# Reshaping a nanobody against EthD

Our target is the ethyl tert-butyl ether degradation protein EthD, from Hyphomicrobiales: MIKSIALLTRKDGMTREEFLRHWVDDHAPMALSVPGLRRYVLSLIVDEPSRADIPDQQVQADGIAELWYDDKASMQQALESPEMKALRAHGAIFIGRIKMFITEEKVIIAGGQAA

Our starting binder is a nanobody of 126 residues: QVQLQESGGGLVQAGGSLRLSCAASGNTRYVFRRGWYRQAPGKERELVASINLVDVTKYADSVKGRFTISRDNAKNTVYLQMNSLKPEDTAVYYCAAFQREVDSSGGFSDRVTIYWGQGTQVTVSS

The two are predicted to dock like this:
């Protein structure tokens, strides 16, 4: 299982409300058409706590997108699809900065609540 | 759980035009593709046109350039504009909605549920 993580920062001059409308209401449903996408989660940032013993990392994010694929080949096929190209073009309307990570999950404690 | 209501079929002369409509209702949350299929007597049902949530379309070779699929999200409706109709286009036209299945983990499986409308007759006279 391959997981893509994207840190998203809104465009300058955009309110958080406008960003969330574009991202949650308009953008996210389009992802349903992307081939090979197994899971898609929008992580809305509700707090940014600090630790007194470790200095903060300088990161600005308005949201975190998480996308799962079976493997690297499936992810590459999805990235080349017309659907993903359209999704990314739409994202460029409201995303001002993006940092992406391609990860493999190492599950230490399995479980969770069904959505 | 998805209901599809077709309209717009009928009799038309060769070279004429028709516009089919398909309104969807019910739980359409994971519907990711809508389309039109047709079935002529003695033949298998075949794809005519489909459209997804980012407007990527597919057309059967036999209708390419003559038929146009489109959608109206506000009405949850998909249209098939059929121009330059030929007698070989005579068939029952069915709309379809493709819904992704969600597994127990909340992720998408490879399985797709297909919902069908009741069909509408299109007859093209020579």
């Amino acid at each position: 299982m391959i997981k893509s993580i994207a840190l998203l920062t809104r465009k300058d001059g955009m309110t958080r409300e406008e960003f969330l409308r574009h991202w949650v209401d308009d953008h996210a449903p389009m992802a349903l058409s992307v081939p090979g996408l197994r899971r898609y989660v929008l992580s809305l940032i509700v707090d940014e706590p600090s630790r007194a013993d470790i200095p903060d990392q300088q990161v600005q994010a308005d949201g975190i997108a998480e996308l799962w694929y079976d493997d690297k080949a499936s992810m590459q096929q999805a990235l080349e699809s017309p659907e993903m190209k359209a999704l990314r073009a739409h994202g460029a309307i409201f995303i001002g900065r993006i940092k992406m990570f391609i990860t493999e999950e190492k599950v230490i404690i399995a479980g969770g609540q069904a959505a | 759980q998805v209901q599809l209501q077709e309209s717009g079929g009928g009799l038309v002369q060769a070279g004429g035009s028709l516009r089919l409509s398909c309104a969807a209702s019910g739980n359409t949350r994971y519907v990711f593709r809508r389309g039109w299929y047709r079935q002529a007597p003695g033949k298998e049902r075949e794809l005519v046109a489909s459209i997804n949530l980012v407007d990527v379309t597919k057309y059967a070779d036999s209708v390419k350039g003559r038929f146009t699929i489109s959608r109206d999200n506000a009405k949850n409706t998909v249209y098939l504009q059929m121009n330059s109709l030929k007698p070989e286009d005579t068939a029952v036209y069915y709309c379809a909605a493709f819904q992704r299945e969600v597994d127990s983990s909340g992720g998408f499986s490879d399985r797709v549920t297909i919902y069908w409308g009741q069909g509408t007759q299109v007859t093209v006279s020579s």

All the structures and outcomes we discuss are computed predictions, and none is a measurement. Residues are numbered sequentially along each chain, without an antibody numbering scheme.

Let's begin with the site. The target offers a helix carrying Met30, Leu32 and Ser33, then a loop that leads into a strand with Arg38 and Arg39. Another helix brings in Pro82, Glu83 and Ala86. The nanobody's CDR1 loop rests on the first helix, CDR2 spans both helices, and CDR3 reaches along the target's loop to the arginines. Each mutant is built on the best design so far, which we call the current lead.

## G107D

Compared with the starting design, the binder carrying G107D shows a predicted gain in affinity. Gly107, in CDR3, only grazes the target's Arg38 and Arg39. The aspartate does much the same and also brushes the target's Met1, so the contacts alone hardly explain the gain. A reasonable inference is that a negative charge suits this positive neighborhood, since charges attract even without close contact. We carry G107D forward.

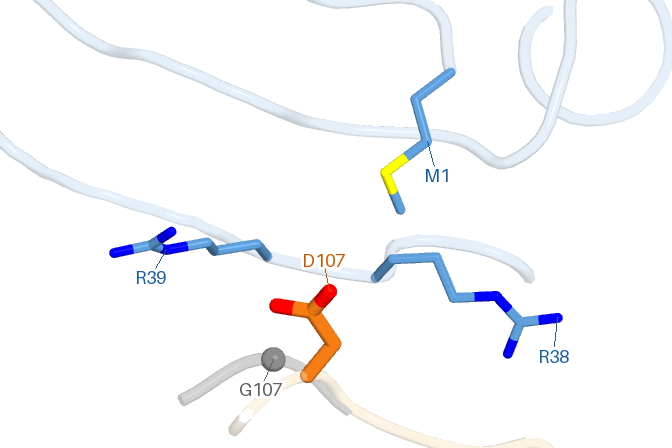
G107D is shown with the old residue in gray, the new side chain in orange, and the target's Met1, Arg38 and Arg39 in blue. Throughout, dashed lines are the polar contacts of just the one model drawn; some don't hold up in repeat predictions, and the text doesn't count them.

## N52Y

Given N52Y, the mutant is expected to fall far short of the current lead in binding. Asn52, in CDR2, lies against the target's Ser33 and hydrogen-bonds to Glu83. With tyrosine there, the binder cannot be placed reliably, so we have no new contacts to inspect. The large ring probably cannot reproduce what the compact amide does. We keep Asn52.

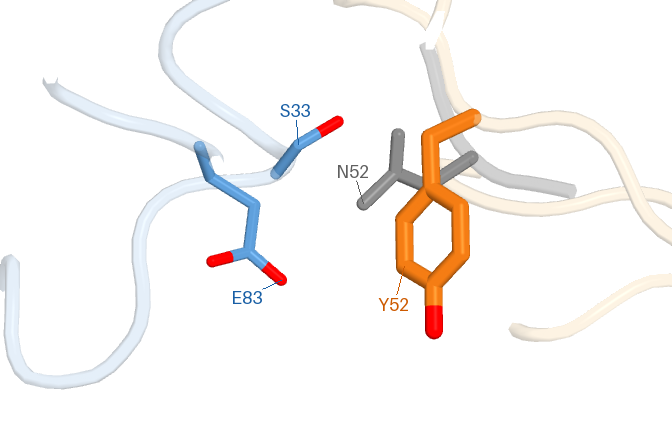
N52Y is shown beside the target's Ser33 and Glu83.

## S109A

It seems that S109A, placed in the current lead, is inconsequential for predicted binding. This CDR3 position skims the target's Arg38 as either serine or alanine, which suggests that the hydroxyl contributes little. The lead keeps its serine.

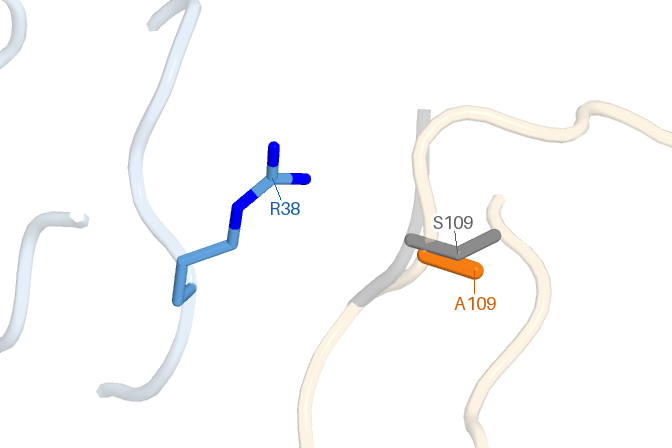
S109A is shown with the target's Arg38.

## L53I

L53I likely makes a looser binder than the current lead, according to the prediction. Leu53, in CDR2, rests on the target's Leu32 while its backbone hydrogen-bonds to Ser33. Isoleucine preserves both interactions and even reaches the target's Met30, so the contacts don't account for the loss. Perhaps a side chain that branches nearer the backbone fits less comfortably here. Leucine stays.

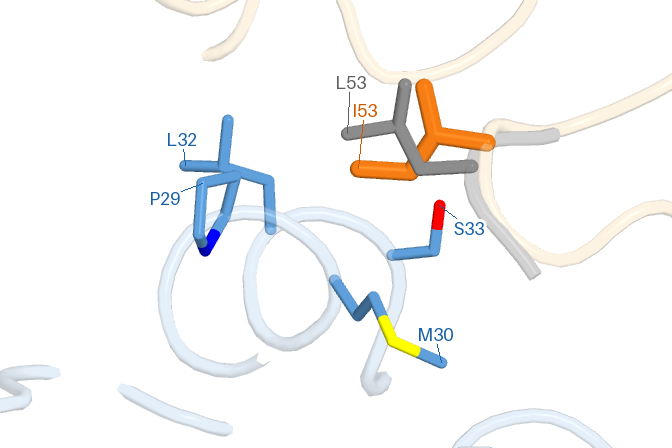
L53I appears among the target's Pro29, Met30, Leu32 and Ser33.

## S105D and D110W

What S105D and D110W together do to predicted binding is weaken it severely. Both are in CDR3, where Ser105 scarcely meets the target's Gln113 but Asp110 forms a salt bridge with the target's Arg38. The mutant has no dependable bound arrangement. Trading that salt bridge for a bulky, uncharged ring is the likelier cause, although we cannot separate the changes. Neither is kept.

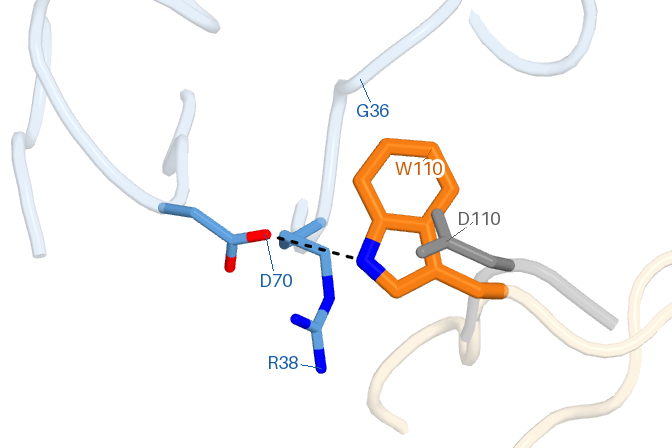
D110W is shown with the target's Gly36, Arg38 and Asp70.

## D107R and D110S

Compared with the current lead, the binder carrying D107R and D110S shows a loss of computed affinity. Arg107 lies against the target's Arg39, where the aspartate makes only a glancing contact. Ser110 gives up the salt bridge to the target's Arg38 and finds no lasting partner. Together the changes remove two negative charges and add a positive one beside the target's arginines, which plausibly explains the loss. Both aspartates stay.

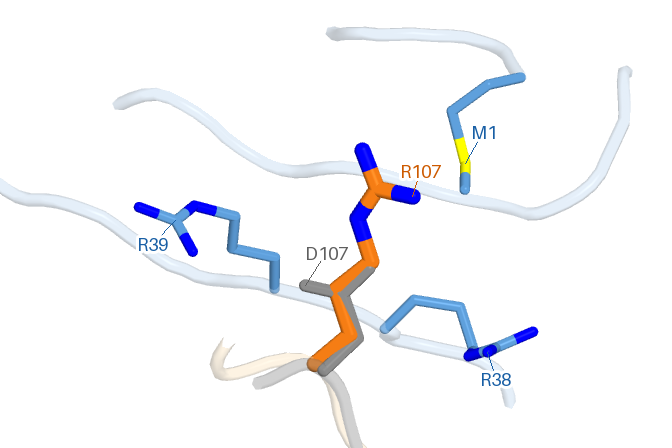
D107R is shown near the target's Met1, Arg38 and Arg39.

## V56I

Given V56I, the mutant is expected to surpass the current lead in binding. In the lead's model, Val56 of CDR2 leans on the target's Pro82, while isoleucine covers both Pro82 and Glu83. Valine also reaches Glu83 in the starting model, so the extra carbon may be firming up a marginal contact with this helix. V56I joins G107D in the lead.

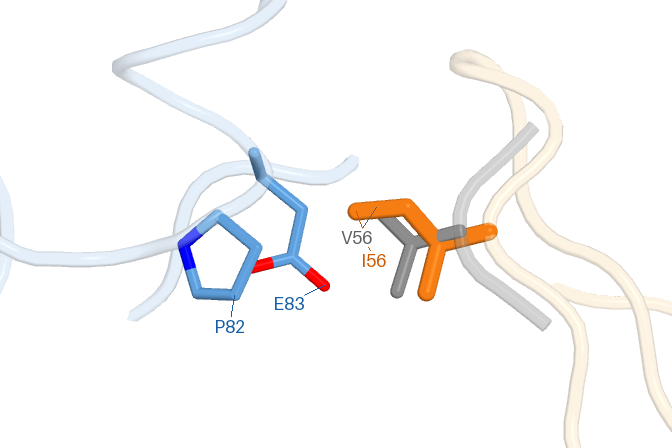
V56I is shown against the target's Pro82 and Glu83.

## I56R

It seems that I56R, placed in the current lead, is unfavorable to predicted binding. Arginine keeps the contact with the target's Pro82 and replaces the packing against Glu83 with a salt bridge. Why doesn't that help? A surface salt bridge competes with water and restrains a flexible side chain, so it may be worth less than isoleucine's compact fit. We stay with Ile56.

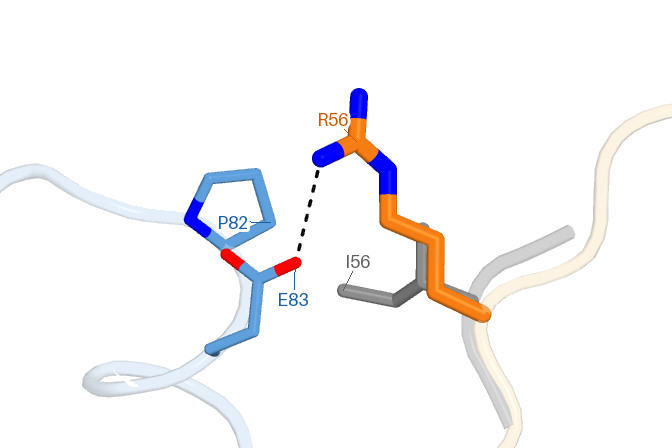
I56R is shown beside the target's Pro82 and Glu83.

## R100Y

R100Y is predicted to make a far looser binder than the current lead. Arg100, in CDR3, donates hydrogen bonds to the target's backbone at Leu32, Val34 and Leu37, though it sits near the like charge of Arg38. The tyrosine mutant yields no trustworthy pose. Arginine can engage several carbonyl oxygens at once, as tyrosine cannot, and that apparently outweighs any repulsion. Arg100 remains.

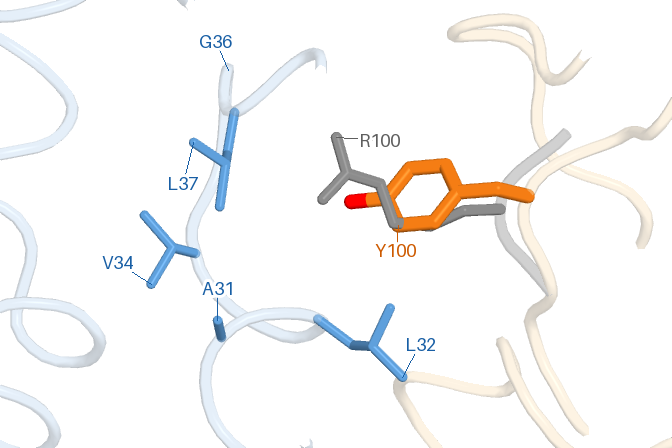
R100Y, laid onto the earlier design's pose, is shown with the target's Ala31, Leu32, Val34, Gly36 and Leu37.

## V54L and F108L

What V54L and F108L together do to modelled binding is strengthen it. In CDR2, Val54 sits against the target's Met30, Glu83 and Ala86, and leucine extends that reach to Leu87. In CDR3, Leu108 keeps phenylalanine's packing against the target's Leu32 and Arg38 and the backbone-to-backbone hydrogen bond with Arg38, although a further hydrogen bond to that arginine disappears.

Better filling of the space between the helices is an attractive explanation, but neither change is tested alone, so the credit belongs to the pair. Both enter the lead.

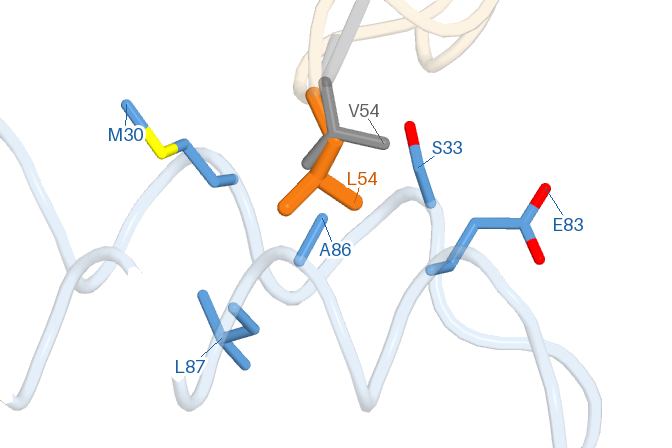
V54L is shown among the target's Met30, Ser33, Glu83, Ala86 and Leu87.

## R29K and D55G

Compared with the current lead, the binder carrying R29K and D55G shows essentially no change in predicted affinity. Position 29, in CDR1, brushes the target's Leu32 with either side chain, and position 55, in CDR2, has no consistent target contact before or after. Elsewhere, the binder's Asp107 stops packing against the target's Arg38, with no evident net cost. We adopt neither change.

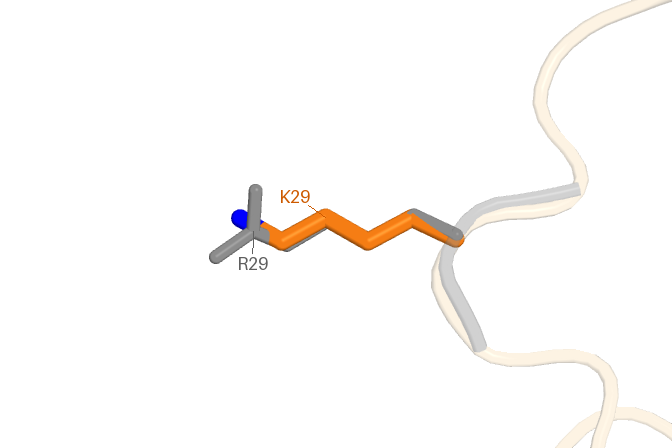
R29K is shown with no target residue close enough to draw.

## D55G

Given D55G alone, the mutant is expected to roughly equal the current lead in binding. Neither aspartate nor glycine engages the target steadily, even though the binder's neighboring Leu54 and Ile56 both do. This also suggests that the previous pair does not hide a gain cancelled by a loss. The lead retains Asp55.

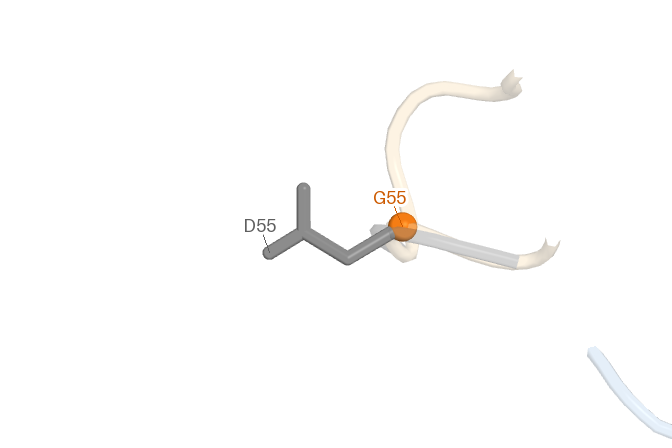
D55G is shown without target residues, since none lies near enough.

## L54N and S105V

It seems that L54N and S105V, placed together in the current lead, are unfavorable to computed binding. Asn54 still touches the target's Met30 and Glu83, and it adds hydrogen bonds to their backbones and to Ser33. However, it loses leucine's contacts with the target's Ala86 and Leu87. Position 105 stays peripheral, grazing the target's Arg39 and tail.

We might infer that the new hydrogen bonds fail to repay the lost nonpolar packing and the cost of taking an amide out of water, though the valine could also contribute. Both changes are dropped.

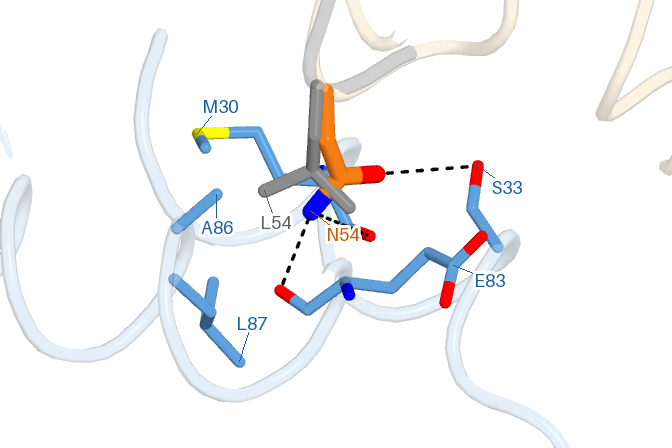
L54N appears with the target's Met30, Ser33, Glu83, Ala86 and Leu87.

## N52L

N52L is predicted to make a much looser binder than the current lead. Leucine rests against the target's Glu83, but asparagine's hydrogen bond to that residue is gone, as is the contact with Ser33. Leucine is much nearer to asparagine in size than tyrosine is, so bulk alone is unlikely to explain both results. This position seems to need a small, well-placed hydrogen-bond donor, and Asn52 stays.

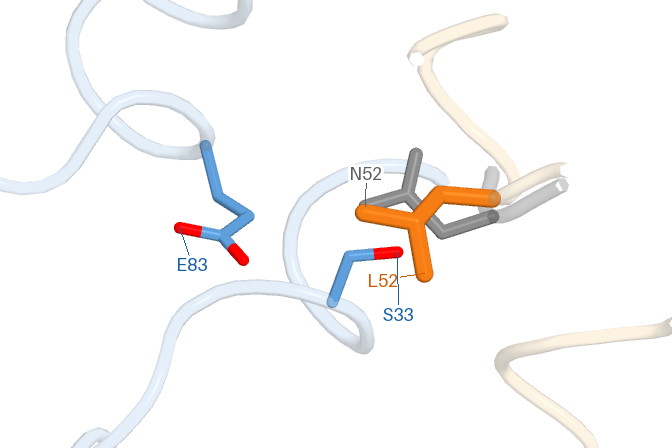
N52L is shown next to the target's Ser33 and Glu83.

## S104V

What S104V does to predicted binding is leave it about as it is. This CDR3 residue exchanges a faint contact with the target's Ala114 for an equally faint one with Gln113. There is presumably too little surface here for valine to bury. The lead is unchanged.

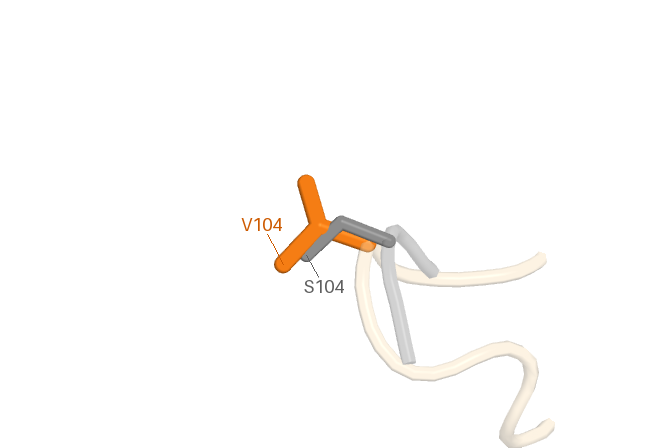
S104V is shown with no target residue within drawing distance.

## N52R and L108R

Compared with the current lead, the binder carrying N52R and L108R shows a large loss of predicted affinity. In the lead, Asn52 hydrogen-bonds to the target's Glu83, and Leu108 nestles against the target's Leu32 and Arg38. The mutant cannot be positioned with confidence. Arginine may be too long for position 52, even with an acid nearby, and at 108 it would bring positive charge against a leucine and another arginine. Either could be responsible, and we keep neither.

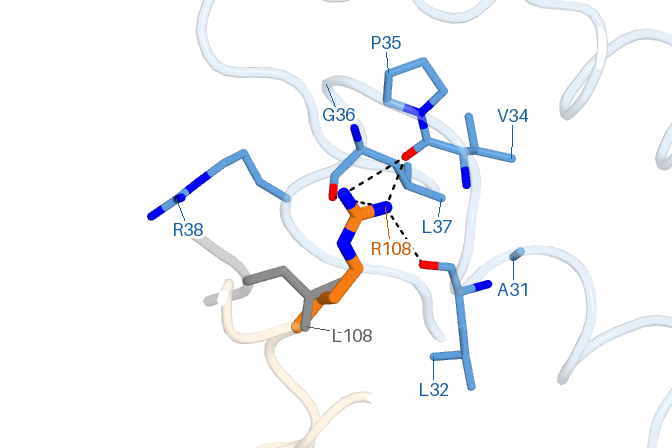
L108R is shown along the target's stretch from Ala31 to Arg38, including Leu32.

## L53Y and L54W

Given L53Y and L54W, the mutant is expected to bind far less well than the current lead. The binder's Leu53 lies on the target's Leu32, and its Leu54 fits among the target's Met30, Glu83, Ala86 and Leu87. With both made aromatic, no convincing complex emerges. Adjacent large rings probably crowd CDR2 away from the helices, though we cannot say which matters more. Both leucines stay.

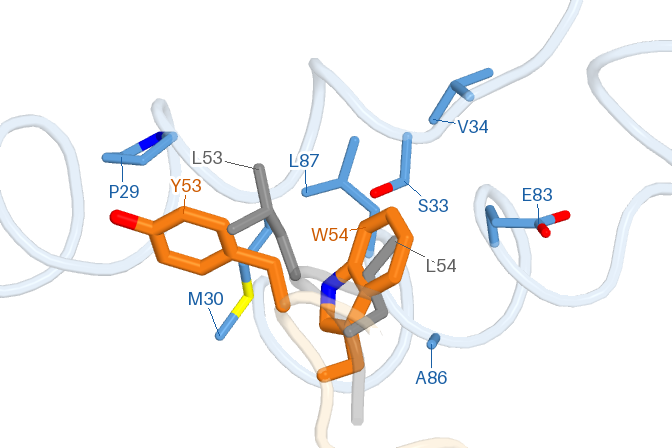
L53Y and L54W are shown with target residues including Met30, Ser33, Glu83, Ala86 and Leu87.

## G107D, V56I, V54L and F108L together

The best design overall carries these four changes: QVQLQESGGGLVQAGGSLRLSCAASGNTRYVFRRGWYRQAPGKERELVASINLLDITKYADSVKGRFTISRDNAKNTVYLQMNSLKPEDTAVYYCAAFQREVDSSGDLSDRVTIYWGQGTQVTVSS

It is predicted to bind far better than the starting nanobody, with moderate confidence in the modelled interface. In this model, the binder's Asp107 lies against the target's Arg38 and forms a salt bridge with Arg39, which supports our earlier inference about charge.

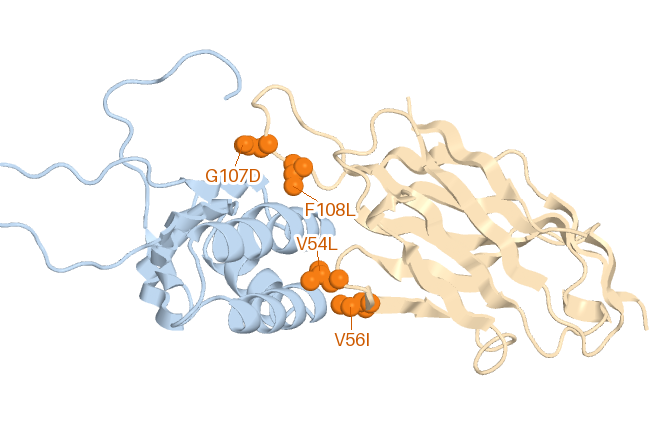
The whole final complex shows the target in pale blue and the binder in pale orange, with side chains that differ from the start as orange spheres.

So what does EthD want from a binder? At the target's helices, the predictions favor a small polar residue beside medium-sized aliphatic ones. The binder's Asn52 hydrogen-bonds to Glu83, its Leu53 covers Leu32, its Leu54 reaches from Met30 to Leu87, and its Ile56 rests on Pro82 and Glu83. The binder's Phe32 also holds the target's Leu32 and Ser33, although no mutant tests it.

Along the target's loop and strand, the predictions favor the binder's Arg100 for hydrogen bonding to backbone, at Val34 in the final model. They also favor acids at binder positions 107 and 110 facing the target's arginines, with a nonpolar residue at 108 whose backbone pairs with that of Arg38.

The predictions discourage replacing the binder's Asn52 or Arg100, branching early at 53, or putting arginine at 56. Paired changes also warn, less specifically, against aromatics at 53 and 54, a polar residue at 54, and lost acids or added positive charge opposite the target's arginines. The changes tried at binder positions 29, 55, 104 and 109 make little difference. Above all, a new hydrogen bond or salt bridge is no guarantee of better predicted binding when it comes at the expense of close nonpolar packing.